# Minibinder design against a bacterial L-threonylcarbamoyladenylate synthase

Target, L-threonylcarbamoyladenylate synthase: MANNHLITEILKAGKVILYPTDTVWGLGCDATNPEAVAKIFQIKQRSESKSLIILVSDTEMLQHYVTDIPPKVLAYLQTLQEPTTIIYSHPLHLAKNVIAADNTVAIRVVQDTFCQQMIADFGKPIVSTSANISGEPTPLYYQLINPQIIAQCDYVVPYRQDDTQIKNPSRLIRFDTDGEIQILR

Starting binder: SDEELEEIKEILERQLEIALEAFLESGGEGNEFLKKLIYSLQKAIQKIEEMLSEDNEEYRRYDI

All structures and binding outcomes here are predictions from computed models, and none was measured.

## 1. Gln42Leu + Asp63Met

This variant made two polar binder residues hydrophobic, Gln42 in the second helix and Asp63 in the C-terminal tail. The starting design could not be placed reliably on the target, so neither had known partners. Compared with the start, the pair was predicted to reduce affinity. The variant had no dependable pose either, leaving no contacts to explain the loss.

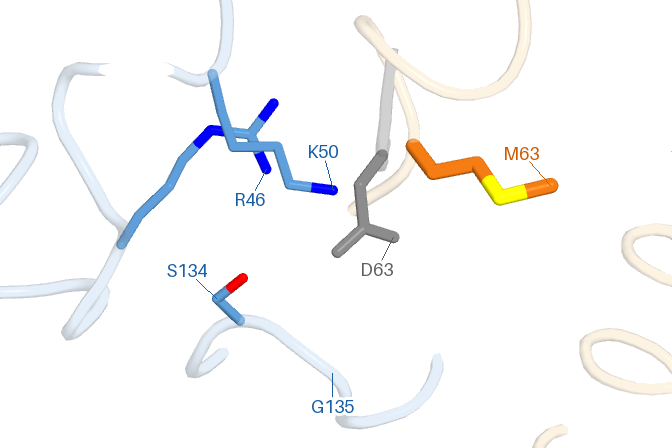
Asp63Met near target Arg46, Lys50, Ser134 and Gly135, with the old side chain gray, the new one orange and target residues blue. Here and below, any dashes link polar atoms that lie close in one sampled model; the text follows the consensus of the predictions, so the two can differ.

## 2. Ile38Tyr + Gln46Val

Both substitutions fell in the binder's second helix, at positions with no established contacts. Their predicted consequence was that binding worsened. The placement stayed uncertain. Valine is a poor helix former, which may have contributed, but its effect was not separated from that of the bulkier Tyr38.

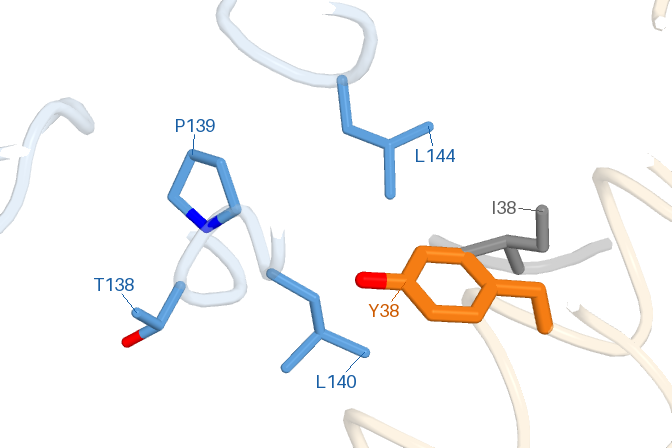
Ile38Tyr near target Thr138, Pro139, Leu140 and Leu144.

## 3. Gln46Phe + Asp63Tyr

Aromatic rings replaced the binder's helical Gln46 and the tail's Asp63, whose partners were unknown. With them engineered in, the target was expected to find the binder a looser partner. The extra ring surface yielded no credible binding mode.

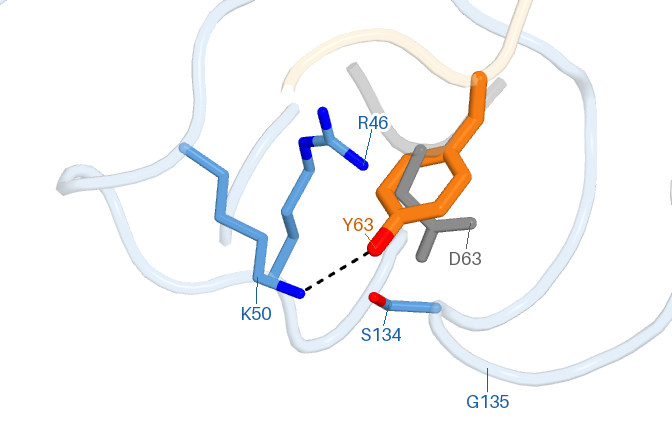
Asp63Tyr near target Arg46, Lys50, Ser134 and Gly135.

## 4. Phe23Tyr + Glu58Leu

This variant added a hydroxyl to Phe23 in the binder's first helix and removed the charge of Glu58 in the tail. Neither residue had assignable contacts. Predicted affinity, with the start as reference, decreased. The model was too uncertain to show why.

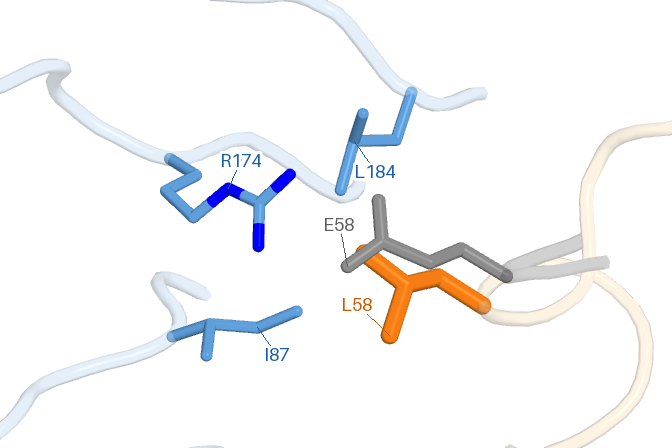
Glu58Leu near target Ile87, Arg174 and Leu184.

## 5. Phe23Tyr + Tyr39Arg

Phe23Tyr was paired here with a positive charge in place of the binder's second-helix Tyr39, which also lacked defined partners. Modelled binding worsened, and the pose remained unresolved. Tyr23 had now appeared in two weaker variants, though never alone.

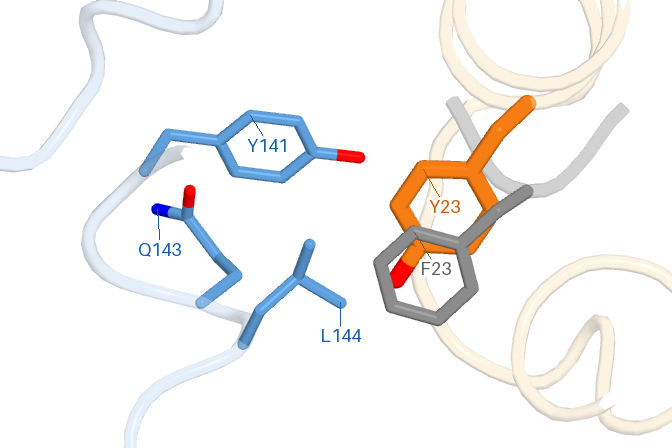
Phe23Tyr near target Tyr141, Gln143 and Leu144.

## 6. Gln46Lys + Asp63Ser

These substitutions made the binder more positive, adding a lysine to the second helix and removing an acid from the tail, at sites whose partners were still unknown. The pair was predicted to weaken the interaction. No trustworthy contacts emerged. Hydrophobic, aromatic and small polar replacements of Asp63 had all accompanied losses, hinting that its charge was useful.

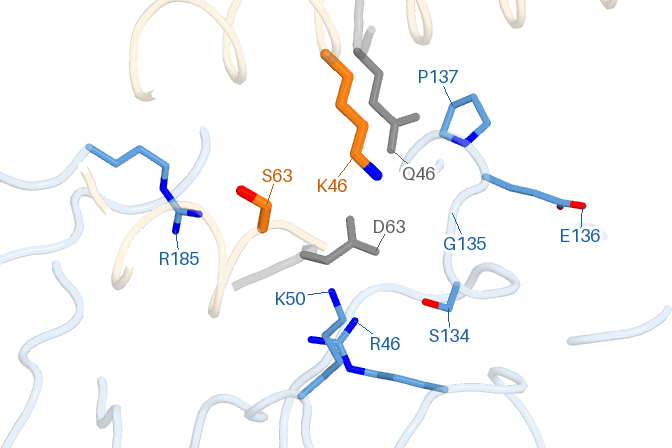
Gln46Lys + Asp63Ser with nearby target residues including Arg46, Lys50, Glu136 and Arg185.

## 7. Phe23Leu + Leu24Met

Two neighbors in the binder's first helix, neither with known contacts, were exchanged for other hydrophobic residues. Compared with the start, this was predicted to reduce affinity. The variant could not be positioned with confidence, so the cause stayed open.

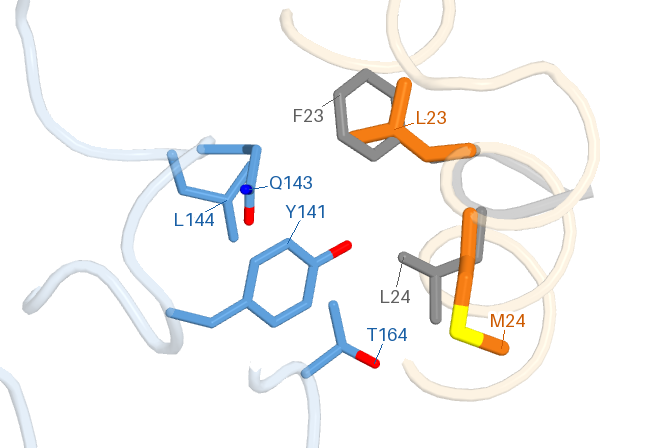
Phe23Leu + Leu24Met near target Tyr141, Gln143, Leu144 and Thr164.

## 8. Leu20Met + Glu58Leu

A more flexible side chain at binder position 20, in the first helix, was combined with leucine at tail position 58. Neither original residue had a defined partner. The computed result was weaker binding, again without an interpretable interface.

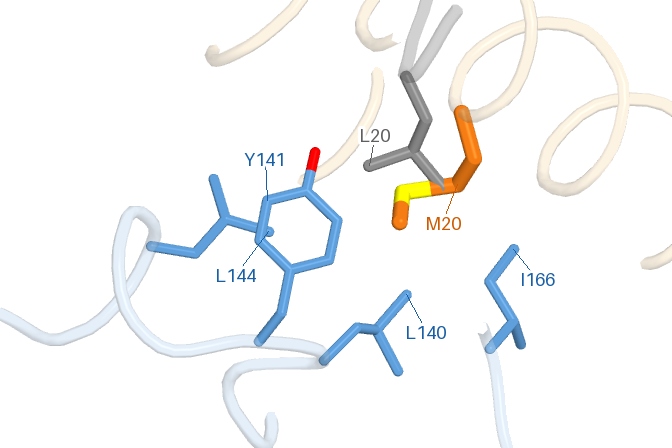
Leu20Met near target Leu140, Tyr141, Leu144 and Ile166.

## 9. Tyr39Trp + Tyr62Val

This variant enlarged the ring at binder position 39 in the second helix and shrank the side chain at tail position 62. Neither tyrosine had established contacts. With both substitutions, the target was expected to find the binder a tighter partner, and this became the best design so far.

A well-defined pose appeared. Binder Trp39 lay against target Pro137, while binder Val62 touched target Ile53 and Leu172 and made a backbone hydrogen bond to target Arg185. Aromatic rings stack well on proline, so the broad indole may have helped anchor the helix, although the two substitutions were not separated.

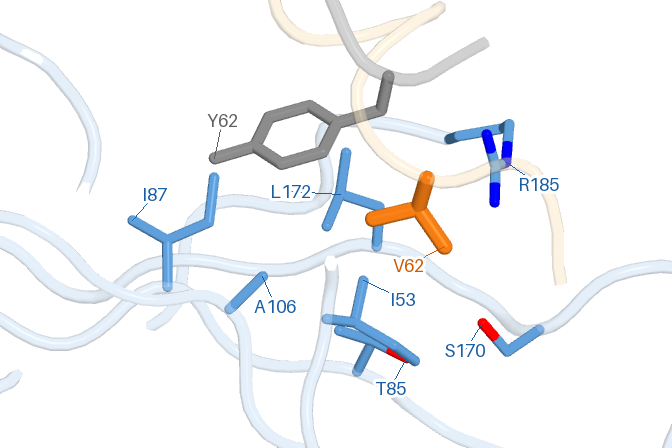
Tyr62Val near target Ile53, Ala106, Leu172 and Arg185.

## 10. Val62Tyr + Ile64Gln

This variant restored the binder's Tyr62 and made its last residue polar. Val62 had touched target Ile53 and Leu172. Ile64 had rested on target Val24, Ile53, Ser128 and Thr129, with its backbone hydrogen-bonded to target Thr23, Arg108 and Ser170. Predicted affinity, relative to the best design so far, was maintained, and neither substitution was carried forward.

Binder Tyr62 reached further, to target Ser51, Leu52 and Ala106, and hydrogen-bonded to Ser51. Binder Gln64 kept the backbone bonds and traded target Val24 and Ile53 for side-chain hydrogen bonds to target Thr23 and Ser128. Gains and losses may have balanced. The pose survived without Val62, which pointed tentatively to Trp39 as the source of the previous gain.

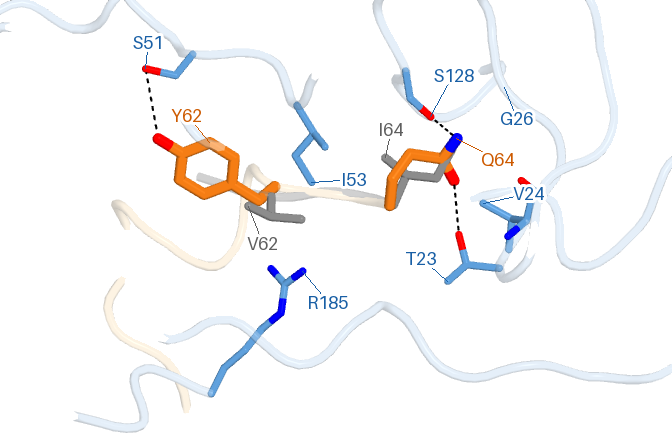
Val62Tyr + Ile64Gln near target Thr23, Val24, Ser51, Ile53 and Ser128.

## 11. Gln46Met + Glu58Tyr + Ile64Met

The binder's helical Gln46 had hydrogen-bonded to the backbone of target Gly135. In the tail, Glu58 had touched target Leu184 and formed a salt bridge with target Arg174, but sat close to the like charge of target Asp102. Ile64 had occupied the site around target Val24 and Thr129. Modelled binding with the three substitutions improved, and all were carried forward.

Binder Met46 lay along target Glu136 and Pro137. Binder Tyr58 met target Ile87 and hydrogen-bonded to target Asp102, while binder Met64 kept the isoleucine's partners and added target Thr21. Turning a repulsion into a hydrogen bond plausibly helped, as did the methionines' reach, but no single substitution could be credited.

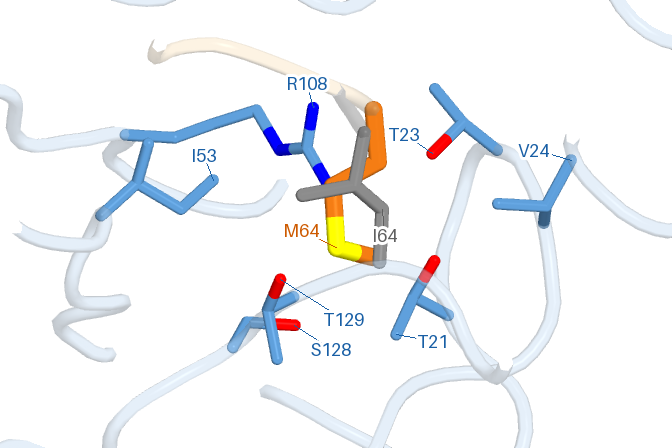
Ile64Met near target Thr21, Val24, Ile53, Ser128 and Thr129.

## 12. Met46Trp + Glu57Ser + Val62Leu

Binder Met46 had rested on target Glu136 and Pro137. In the tail, Glu57 had no persistent partner, and Val62 had touched target Ile53, Leu172 and Arg185. These substitutions were predicted to weaken the interaction greatly, and they were dropped.

The model lost its defined pose. Size alone at position 62 was an unlikely cause, since tyrosine had fitted there. A rigid tryptophan may have been too bulky at position 46, but the other two substitutions could not be excluded.

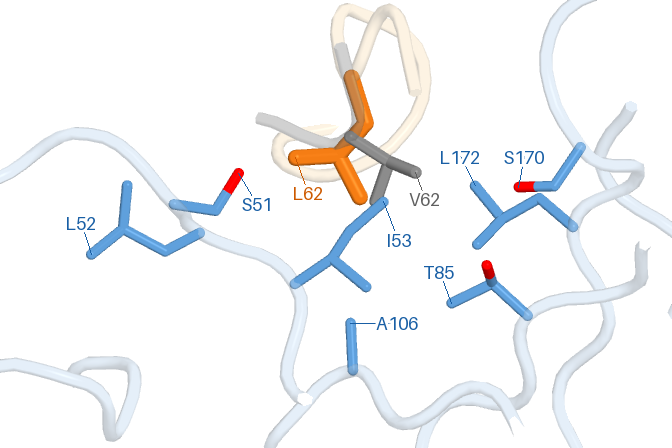
Val62Leu near target Ser51, Leu52, Ile53, Ala106 and Leu172.

## 13. Trp39Phe + Gln42Ser + Tyr59Glu

In the binder's second helix, Trp39 had covered target Glu136 and Pro137, and Gln42 had touched target Pro137 and Leu140 while hydrogen-bonding to the backbone of target Thr138. The tail's Tyr59 had lain against target Arg185 and bonded to it through its backbone. Compared with the best design so far, the three substitutions were predicted to reduce affinity sharply, and none was kept.

No reliable placement remained. Shortening two side chains that gripped the same target loop may have loosened the helix, though losing the Tyr59 ring could also have mattered.

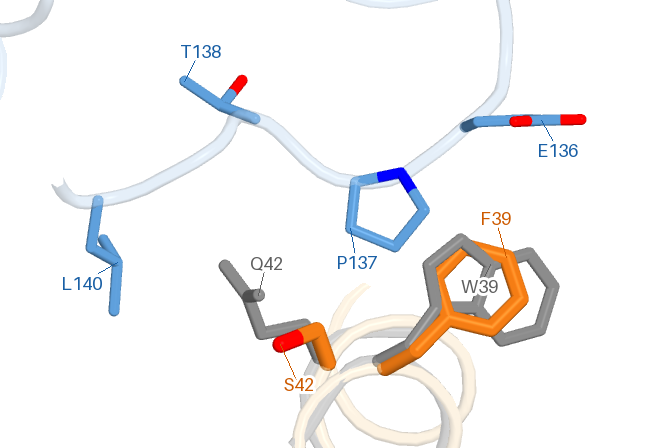
Trp39Phe + Gln42Ser, laid onto the earlier design's pose, near target Glu136, Pro137, Thr138 and Leu140.

## 14. Leu24Ala + Ile38Thr + Tyr58Phe

Each substitution trimmed a binder side chain. Leu24 in the first helix had touched target Thr164, and Ile38 in the second had touched target Leu144. The tail's Tyr58 had met target Ile87 and hydrogen-bonded to target Asp102. The predicted consequence was that binding worsened, so the variant was set aside.

Binder Ala24 still reached target Thr164, but binder Thr38 only grazed target Leu144. Binder Phe58 stayed on target Ile87, with no hydroxyl to offer Asp102. Elsewhere, binder Trp39 lost target Glu136 and binder Tyr59 lost its backbone bond, while binder Leu20 gained one to target Tyr141. Thinner hydrophobic contact and the missing hydroxyl were both plausible causes.

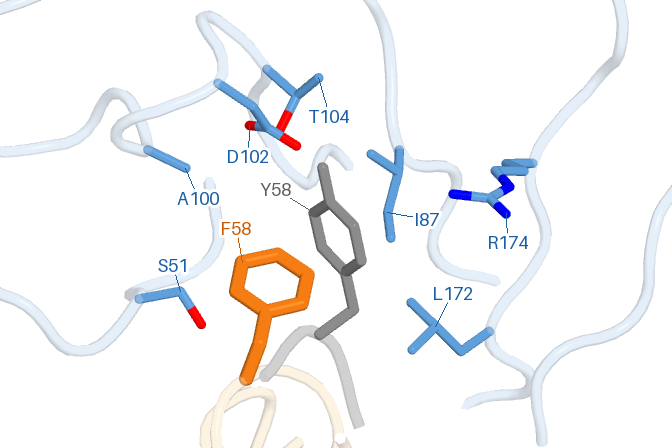
Tyr58Phe near target Ile87, Asp102, Leu172 and Arg174.

## 15. Lys43Tyr + Val62Tyr

Lys43, in the binder's second helix, had touched target Pro137 and hydrogen-bonded to the backbone of target Gly135. The tail's Val62 had contacted target Ile53, Leu172 and Arg185. With tyrosine at both positions, the target was expected to find the binder a much tighter partner, and this became the best design so far.

Binder Tyr43 gave up the hydrogen bond and joined Trp39 on target Pro137. Binder Tyr62 spread across target Ser51, Leu52, Ile53, Ile87, Ala106 and Leu172, keeping the backbone bond to Arg185. Binder Tyr58 also gained target Leu172, and binder Asp63 and Met64 gained target Ser130, whereas binder Tyr59 left target Arg185 and binder Met46 left Pro137.

A second ring on the proline and a better-filled tail site could both have contributed. Val62Tyr had brought no net gain in variant 10, so the improvement may have depended on Tyr43 or on the substitutions adopted in between.

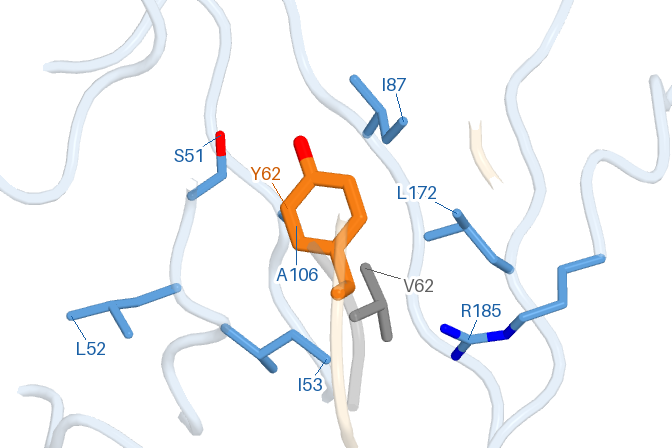
Val62Tyr near target Ser51, Leu52, Ile53, Ile87, Ala106 and Leu172.

## 16. Ser53Asn + Met64Gln

Ser53, at the end of the binder's second helix, had no lasting contact. The terminal Met64 had touched target Thr21, Val24, Ser128, Thr129 and Ser130, with backbone bonds to target Ser170. Predicted affinity, with the best design so far as reference, was maintained, and the variant was not adopted.

Binder Asn53 also found no partner. Binder Gln64 stayed against target Thr129, hydrogen-bonded to target Ser128 and bonded to target Arg185 through its backbone, in place of Ser170. As in variant 10, polar contacts apparently compensated for lost hydrophobic ones.

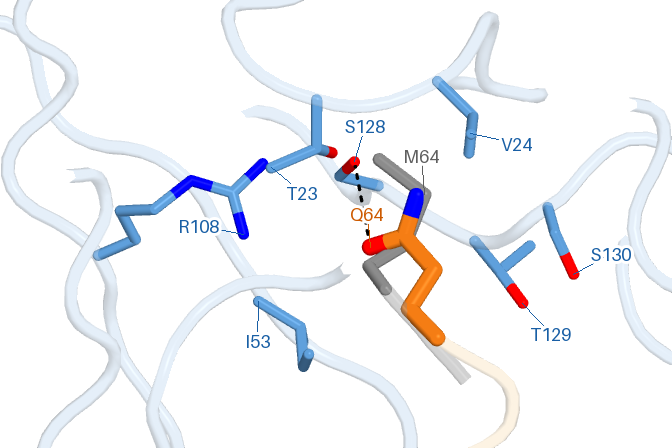
Met64Gln near target Thr23, Val24, Ser128, Thr129 and Ser130.

## What the predictions favor for this target

The best design overall was variant 15: SDEELEEIKEILERQLEIALEAFLESGGEGNEFLKKLIWSLQYAIMKIEEMLSEDNEYYRRYDM

It differed from the start by Tyr39Trp + Lys43Tyr + Gln46Met + Glu58Tyr + Ile64Met, had a confidently modelled interface and was predicted to bind far better.

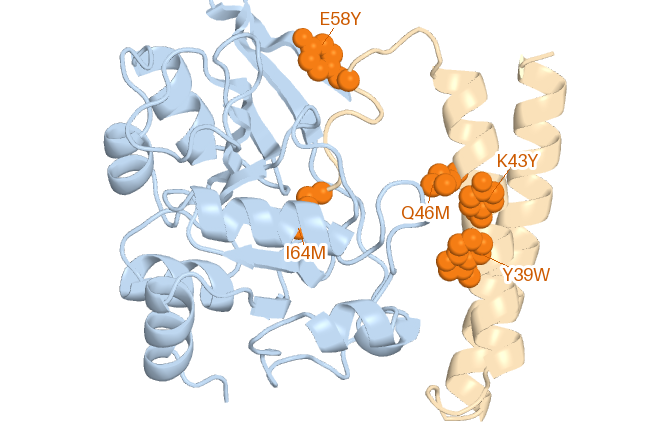
The final complex, with the target pale blue, the binder pale orange and side chains that differ from the start as orange spheres.

On the helices, the predictions favored large side chains around the target loop at Pro137. Binder Trp39 and Tyr43 covered the proline, Gln42 hydrogen-bonded to the backbone of target Thr138, and the flexible Met46 lay along target Gly135 and Glu136. Hydrophobic binder residues Leu20, Phe23 and Ile38 covered the adjacent patch of target Leu140, Tyr141 and Leu144.

In the tail, they favored tyrosine at binder position 58, with its ring on target Ile87, Leu172 and Leu184 and its hydroxyl bonded, in the final model, to target Arg174. Binder Tyr62 filled the hydrophobic site around target Ile53 and Leu172, where valine was also tolerated. Charges were complementary, with binder Arg61 paired to target Asp102 and binder Asp63 to target Lys44 and Arg46. Binder position 64 accepted isoleucine, methionine or glutamine, each with its backbone hydrogen-bonded to the target.

The predictions argued against shrinking binder positions 38, 39 and 42, placing tryptophan at 46, removing the hydroxyl at 58, or replacing Phe23 or Asp63. Each warning came from combined substitutions, so none was established for a single position.